The surface covered by the binder combined strands and loops of a putative alpha-L-glutamate ligase, with arginines and lysines lying among aromatic side chains and a valine-bearing loop. The binder was a 64-residue miniprotein, mutated in successive trials that each began from the best design so far, the running best. All structures and binding effects described here were predicted by computation, not measured.

Target sequence: MKTFDHLSVIGLREWVALPDLGVAGLRAKIDTGASTSSLHATDVETFERDGQPWVRFTAHLGTVVQLRHRRCEAPLVTRKTIKSSNGHAQVRYVIRTALALGDRVWEVEFTLACRKAMRYRLLLGSKALIHGQLVVNPGLKYVQDKPAFPATLSPVTGAA

Starting binder sequence: QNYLEIIAADEDGDIIHILRRFKDGRFFIYDPELSIWTEITEKEYQDYFAKMIRNGLKLTISLN

This is the structural model for those sequences.
């Protein structure tokens, strides 16, 4: 029998942090129609650290008034081949990194995408919602307080 | 009660920045990503305001 006492309500947009990437605040759009999460990234390069594959990339932060960029590194989980609308294959890299939302922190896989993402640089998909024990009210936004990165976050039990 | 405030929002109503101009000649900008108020010069204030207009942000102005 399932209970729902462990689920937290979030809105369609929430503040998140990516502590292991040094990103203290970023608006996330919640997309229950996508299984995996995505993060806008440019200048994506693979490299090796201690015999393990890693990805180096530029994260886009800030606003149209005050743009900021941050060079980030994360472990490479896998590569995905994605067929575009014109039939050509594209390779996209998947990273794993900590996501903080409200008072929760858990590991989330992000597909790095270099498209002209118009409004939201981070899309949070259904796997992350399930693992974070979250439920969405589409009529709300910013239900959770901004993450208190890194001092007071609670690990999500059984996530990732 | 001692400042003029400009809230700049995008088309979805999400706050992009907040500007404050105090009677005593101080100016501030709020960064919602960093949750920080930063004191700025009058020239920076004017430049930020111009950028907000140029980028079509929705501005709400109030006296406080």
């Amino acid at each position: 029998m399932k209970t729902f006492d462990h689920l937290s309500v979030i809105g369609l947009r929430e503040w998140v942090a990516l502590p292991d990437l040094g990103v203290a605040g970023l608006r996330a759009k919640i997309d229950t129609g996508a299984s995996t999460s995505s993060l806008h990234a440019t200048d994506v390069e693979t490299f090796e650290r201690d015999g393990q594959p890693w990805v180096r990339f530029t994260a886009h932060l800030g606003t149209v008034v005050q743009l900021r960029h941050r060079r980030c590194e994360a472990p490479l989980v896998t590569r995905k081949t994605i067929k575009s609308s014109n039939g050509h294959a594209q390779v996209r890299y998947v990273i794993r990194t900590a996501l903080a939302l409200g008072d929760r922190v858990w590991e989330v896989e992000f597909t790095l995408a270099c498209r002209k993402a118009m409004r939201y640089r981070l899309l949070l998909g259904s796997k992350a919602l399930i693992h974070g024990q979250l439920v969405v009210n589409p009529g709300l936004k910013y239900v959770q307080d901004k993450p208190a990165f890194p001092a007071t976050l609670s690990p999500v039990t059984g996530a990732a | 009660q001692n400042y003029l405030e400009i809230i700049a929002a995008d088309e979805d109503g999400d706050i992009i920045h907040i500007l404050r101009r105090f009677k005593d000649g101080r100016f501030f900008i709020y960064d919602p990503e960093l949750s920080i108020w930063t004191e700025i010069t009058e020239k920076e204030y004017q430049d930020y305001f111009a950028k907000m207009i140029r980028n079509g942000l929705k501005l709400t102005i109030s006296l406080n």

Trial 1 introduced L34Y in a binder loop, where Leu34 rested against the target's Arg68. With L34Y in place, the binder was predicted to underperform the running best. The tyrosine still met Arg68 and also reached target Ala24, but neighbouring binder Glu33 lost its packing against target Gly62. The larger ring may have displaced the loop, and the mutation was dropped.

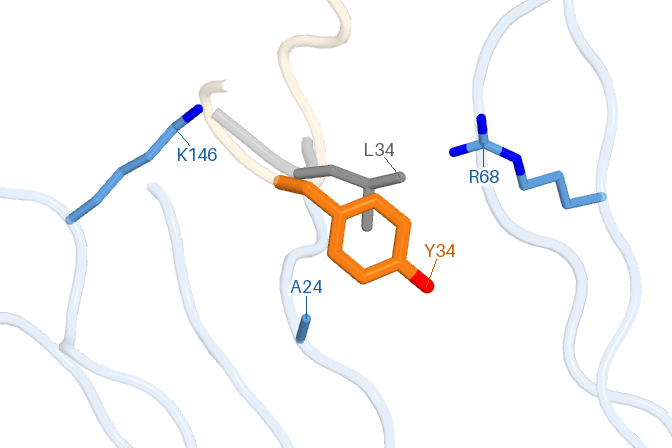
L34Y is shown with the old side chain in gray, the new one in orange, and target Ala24, Arg68 and Lys146 in blue. Only one of the repeated predictions is pictured each time, with dashes for its possible hydrogen bonds; some don't hold up in repeat predictions, and the text doesn't count them.

Trial 2 made H17F in the binder's second strand. His17 hydrogen-bonded to target Thr63 and lay against Thr63, Val65 and Gln66. In modelled binding, the H17F variant was impaired. Phenylalanine retained only the Val65 contact, and although binder Lys51 gained a hydrogen bond to that valine's backbone, binder Asp12 lost its bond to target Tyr120. A bulky ring without histidine's polar atoms probably fitted this loop poorly.

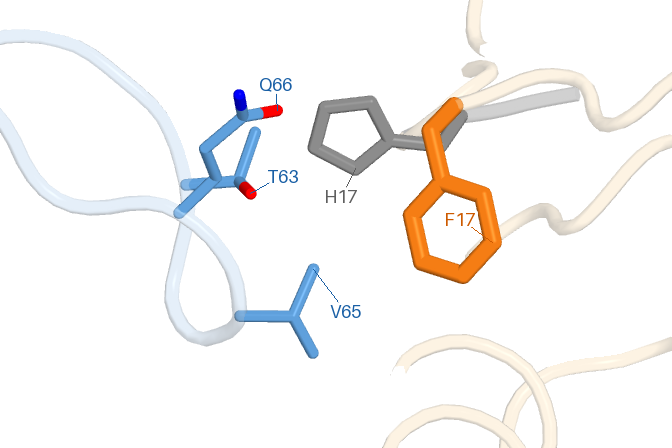
H17F is shown beside target Thr63, Val65 and Gln66.

Trial 3 tested Y48H in the binder's helix, where Tyr48 touched target Val65 and Gln66 and hydrogen-bonded to the latter. With Y48H, computed binding came out about equal to the running best. Histidine preserved the packing without the hydrogen bond, suggesting that the bond contributed little. Tyr48 was retained.

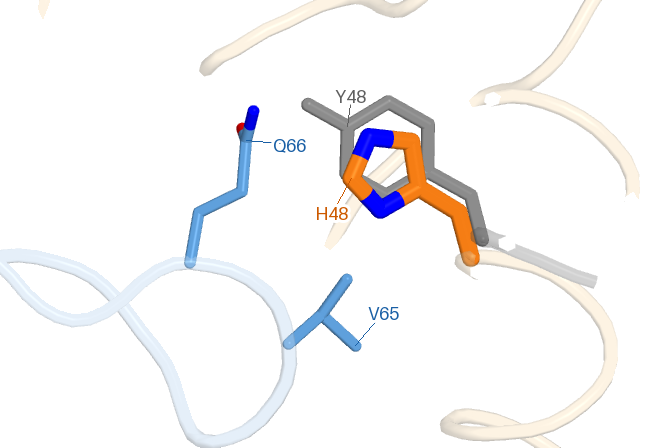
Y48H is shown with target Val65 and Gln66.

Trial 4 reversed a loop charge with E33K. Binder Glu33 contacted target Trp15, Gly25 and Gly62, formed a salt bridge with Arg68, and hydrogen-bonded to the Gly62 backbone, while its own backbone bonded to target Lys146. E33K left the binder's predicted hold on the target far looser than that of the running best. The variant could not be placed reliably, so its contacts were unknown. Repulsion between the lysine and this basic patch was a plausible cause.

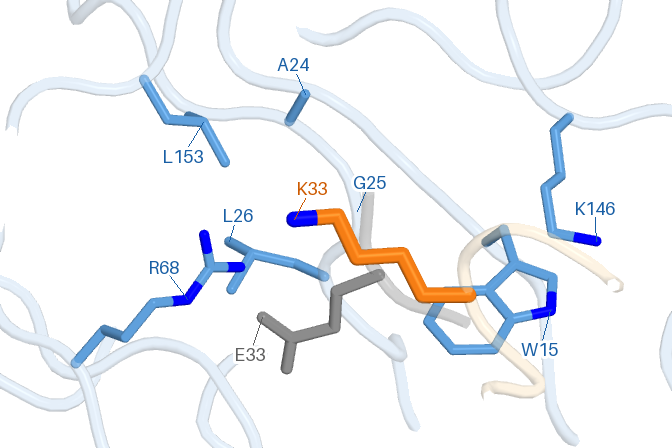
E33K is shown with target residues including Trp15, Gly25, Arg68 and Lys146.

Trial 5 made H17A, removing the binder ring that bonded to target Thr63 and touched Val65 and Gln66. Predicted binding to the target after H17A was improved. Alanine touched only Val65, but binder Ile16 gained a backbone hydrogen bond to target Thr63 and packing against Val65. Binder Ile29 also reached target Gln66, which lost its hydrogen bond to binder Tyr48. Taken with H17F, this suggested that a small side chain let its neighbours settle against the target loop. H17A was carried forward.

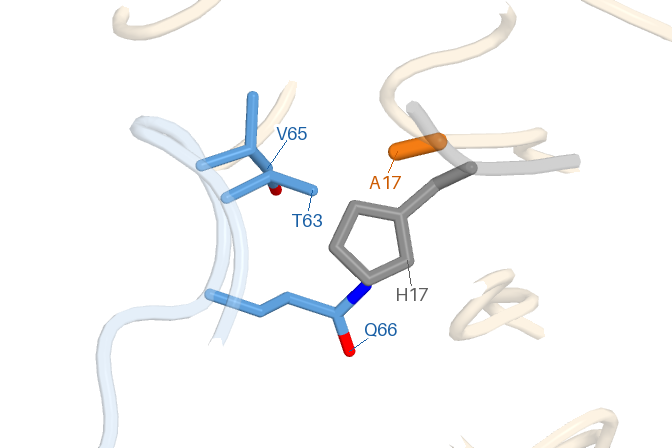
H17A is shown beside target Thr63, Val65 and Gln66.

Trial 6 added P32D in a binder loop. Pro32 lay against target Trp15 and Thr63, with its backbone hydrogen-bonded to Lys146. With P32D in place, the binder was expected to outperform the running best. Aspartate kept the Trp15 and Lys146 contacts and formed a salt bridge with target Arg68.

Next door, binder Glu33 exchanged its packing on target Trp15 and bond to Gly62 for a salt bridge with Arg70, packing on Ala24 and a bond to the Ala24 backbone. The backbone of binder Tyr30 lost a bond to target Gln66. The extra negative charge probably suited the arginines, and removing proline may have freed the loop to adjust. The running best now carried H17A and P32D.

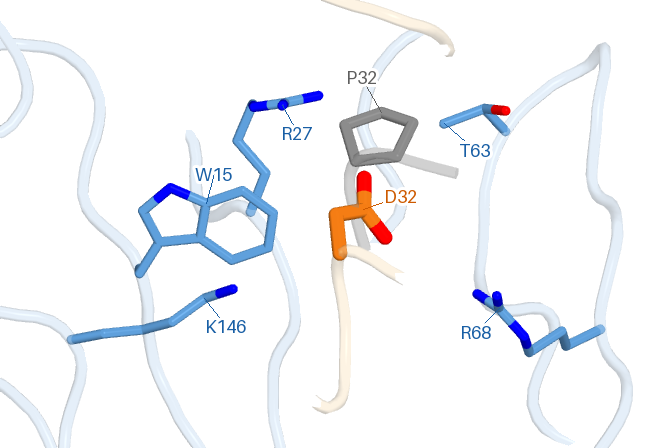
P32D is shown with target Trp15, Arg27, Thr63, Arg68 and Lys146.

Trial 7 used E11Q to neutralize binder Glu11, a loop residue that formed a salt bridge with target Arg119. In computed binding, the E11Q variant was essentially unchanged. Glutamine only grazed the arginine, so this ion pair appeared dispensable, perhaps because binder Asp12 also paired with it. Glu11 stayed.

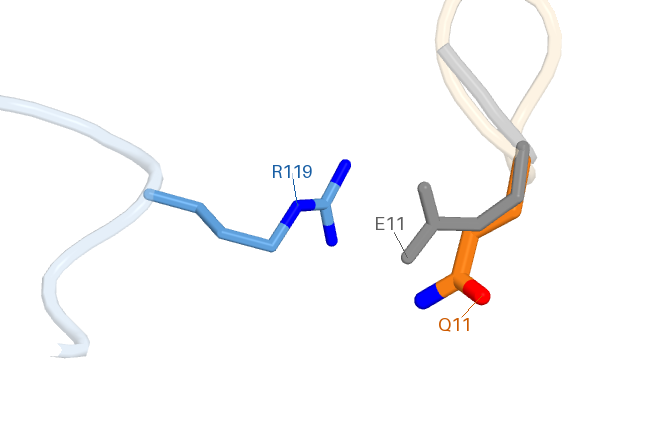
E11Q is shown beside target Arg119.

Trial 8 placed I29F in the binder's third strand, where Ile29 contacted target Gln66. With I29F, predicted binding came out weaker than for the running best. Phenylalanine still met Gln66, and binder Tyr48 and Glu33 regained polar links to target Gln66 and Arg68, respectively. However, binder Ile16 and Met52 lost contact with target Val65, and binder Asp31 lost its salt bridge to target Arg68. The ring seemed to disturb more than it added and was not kept.

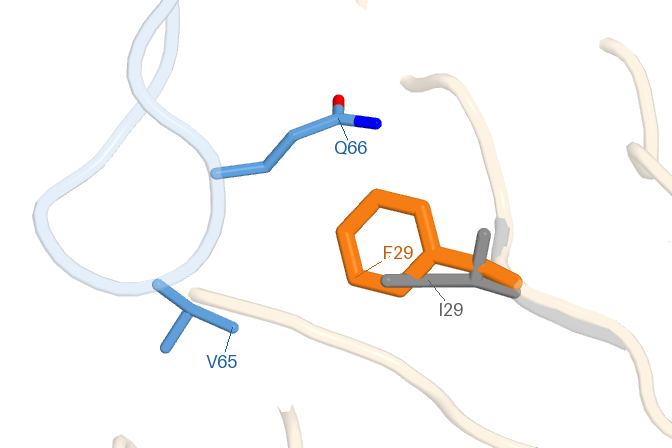
I29F is shown with target Val65 and Gln66.

Trial 9 made W37E in the binder's fourth strand, where Trp37 had no persistent contact with the target. W37E left the modelled hold far looser than that of the running best. Glutamate made no lasting contact either. Binder Asp12 gained a salt bridge to target Arg13, but binder Asp32 and Glu33 lost their links to target Arg68 and Ala24, respectively. The tryptophan may have supported the acidic loop from within the binder's fold.

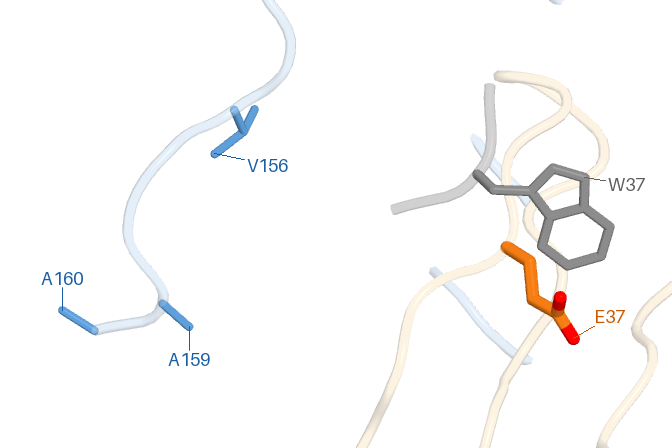
W37E is shown with target Val156, Ala159 and Ala160.

Trial 10 introduced K51Y in the helix. Binder Lys51 lay against target Val65 and hydrogen-bonded to its backbone. Predicted binding after K51Y was greatly reduced. Tyrosine touched target Val64 as well as Val65 and moved the hydrogen bond to the Val64 backbone. Binder Asp12 gained a salt bridge to target Arg13, but binder Asn55, Asp14 and Asp32 lost their links to target Val64, Tyr142 and Arg68, respectively. The rigid ring probably shifted how the whole binder sat.

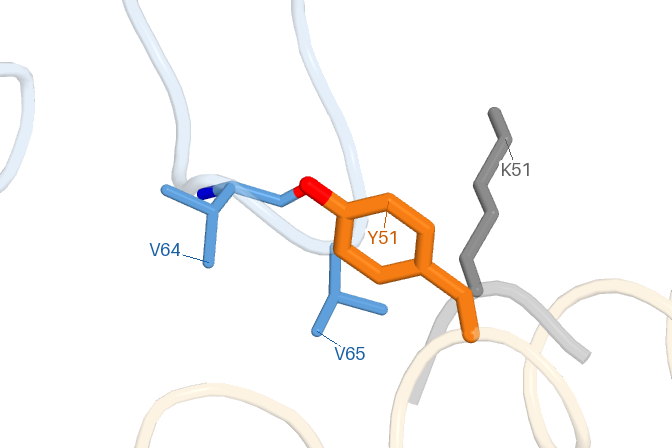
K51Y is shown beside target Val64 and Val65.

Trial 11 lengthened a third-strand side chain with D31E. Binder Asp31 formed a salt bridge with target Arg68. With D31E in place, the binder was predicted to underperform the running best by a wide margin. Glutamate scarcely reached target Gln66 and Arg68. Binder Asp32 switched its salt bridge from target Arg68 to Lys146, while binder Glu33 switched from target Arg70 to Arg68 and lost its bond to Ala24. An extra methylene apparently rearranged the charge network even though the charge was conserved.

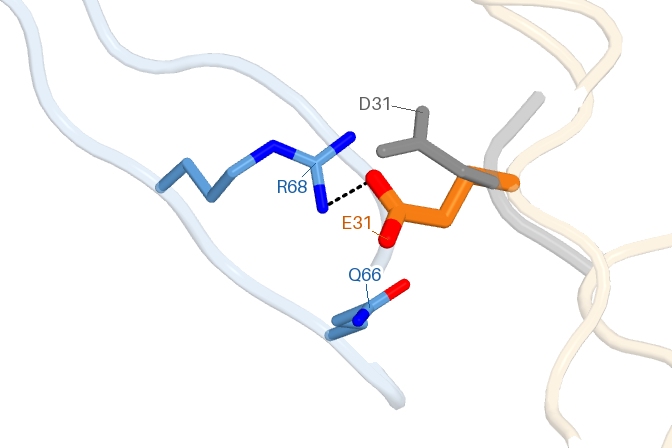
D31E is shown with target Gln66 and Arg68.

Trial 12 tested I36R in the fourth strand, where binder Ile36 did not consistently touch the target. In modelled binding, the I36R variant was about the same. Arginine found no stable partner either, suggesting a position of little importance to the interface. Ile36 was retained.

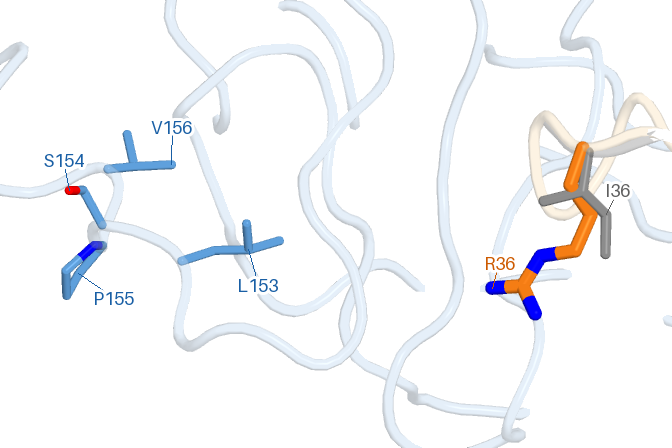
I36R is shown with target Leu153, Ser154, Pro155 and Val156.

Trial 13 made D31N, replacing the binder acid that paired with target Arg68 with an amide of similar size. With D31N, computed binding came out level with the running best. Asparagine only brushed target Gln66 and Arg68, yet the surrounding contacts survived. Set beside D31E, this implied that size and shape mattered more here than charge. Asp31 stayed.

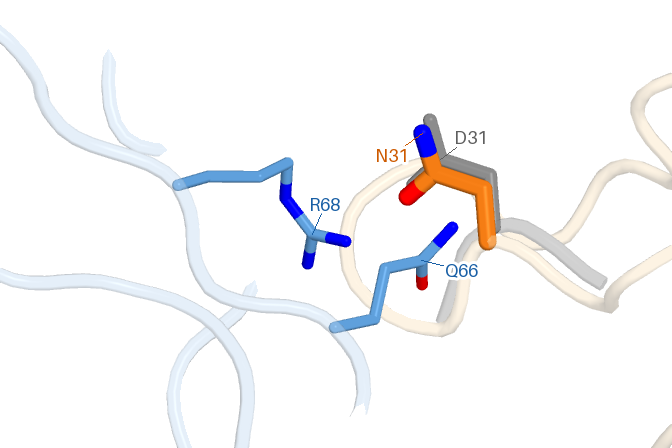
D31N is shown beside target Gln66 and Arg68.

Trial 14 introduced E33V. Binder Glu33 now lay against target Ala24 and Gly25, bonded to the Ala24 backbone and paired with Arg70. E33V left the predicted hold looser than that of the running best. Valine touched target Trp15 and Gly25 but could not replace the polar interactions. Binder Asp14, Ile16 and Asp32 also lost polar links to target Tyr142, Thr63 and Arg68, respectively. Together with the larger penalty for lysine, this pointed to a preference for an acid.

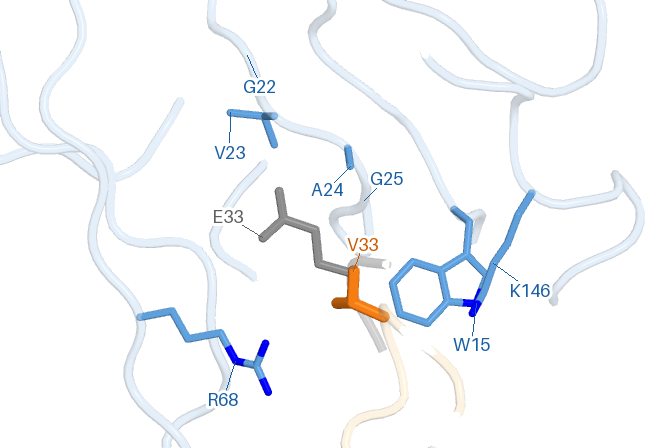
E33V is shown with target residues including Trp15, Ala24, Gly25 and Arg68.

Trial 15 used D31L to put a hydrophobic side chain where binder Asp31 paired with target Arg68. Modelled binding after D31L was sharply reduced. Leucine settled against target Gln66, which lost its contact with binder Ile29, and binder Ile16 and Asp32 lost their polar links to target Thr63 and Arg68. New salt bridges from binder Asp10 and Asp14 to target Arg27, and packing of binder Glu33 on target Trp15, did not compensate. Position 31 seemed to need a short, polar side chain.

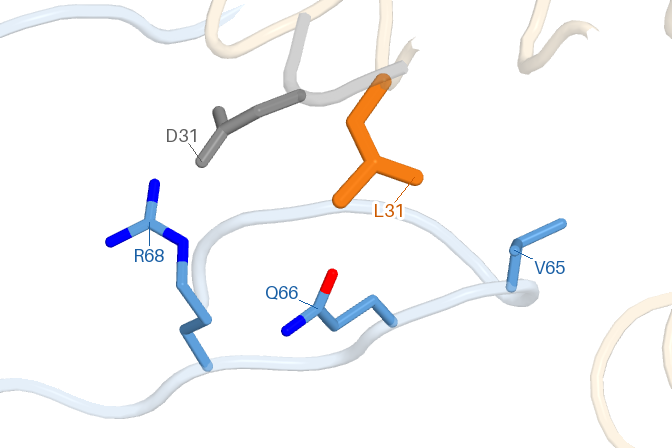
D31L is shown with target Val65, Gln66 and Arg68.

Trial 16 made F28L in the third strand, where binder Phe28 had no sustained target contact. With F28L in place, the binder was predicted to roughly match the running best. Leucine likewise stayed clear of the target and may have filled the ring's structural role adequately. The mutation was not adopted.

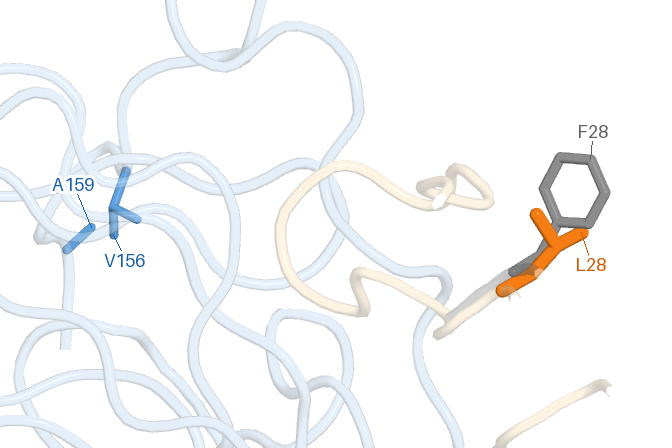
F28L is shown with target Val156 and Ala159.

The best design overall was the one from trial 6, carrying H17A and P32D. It was predicted to bind far better than the starting design, and its interface was modelled with confidence.

Final binder sequence: QNYLEIIAADEDGDIIAILRRFKDGRFFIYDDELSIWTEITEKEYQDYFAKMIRNGLKLTISLN

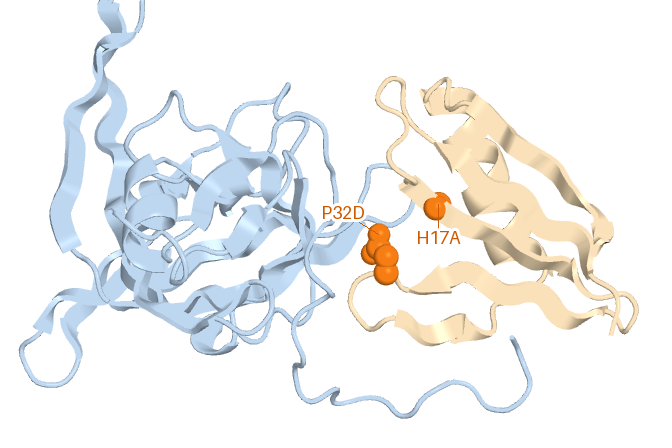
The whole final complex is shown with the target in pale blue, the binder in pale orange, and the side chains changed by H17A and P32D as orange spheres.

The predictions favored a close fit around the target loop from Thr63 to Gln66. A small alanine at binder position 17 suited it, alongside hydrophobic Ile16, Ile29 and Met52, a ring at position 48, and flexible Lys51 bonding to the target backbone. Against target Arg68 and Arg70, they favored acids at binder positions 32 and 33, with a short polar aspartate or asparagine at 31. Every variant seen to lose the salt bridge from binder Asp32 to target Arg68 had weaker predicted binding. Binder Asp12 and Asp14 engaged another basic region, around target Arg13, Arg119 and Lys141, although neither was tested by mutation.

The binder changes to avoid, by these predictions, were phenylalanine at 17 or 29, tyrosine at 34 or 51, a longer or hydrophobic side chain at 31, and a basic or hydrophobic one at 33. They also favored keeping binder Trp37 over an acid, even though it made no steady contact with the target.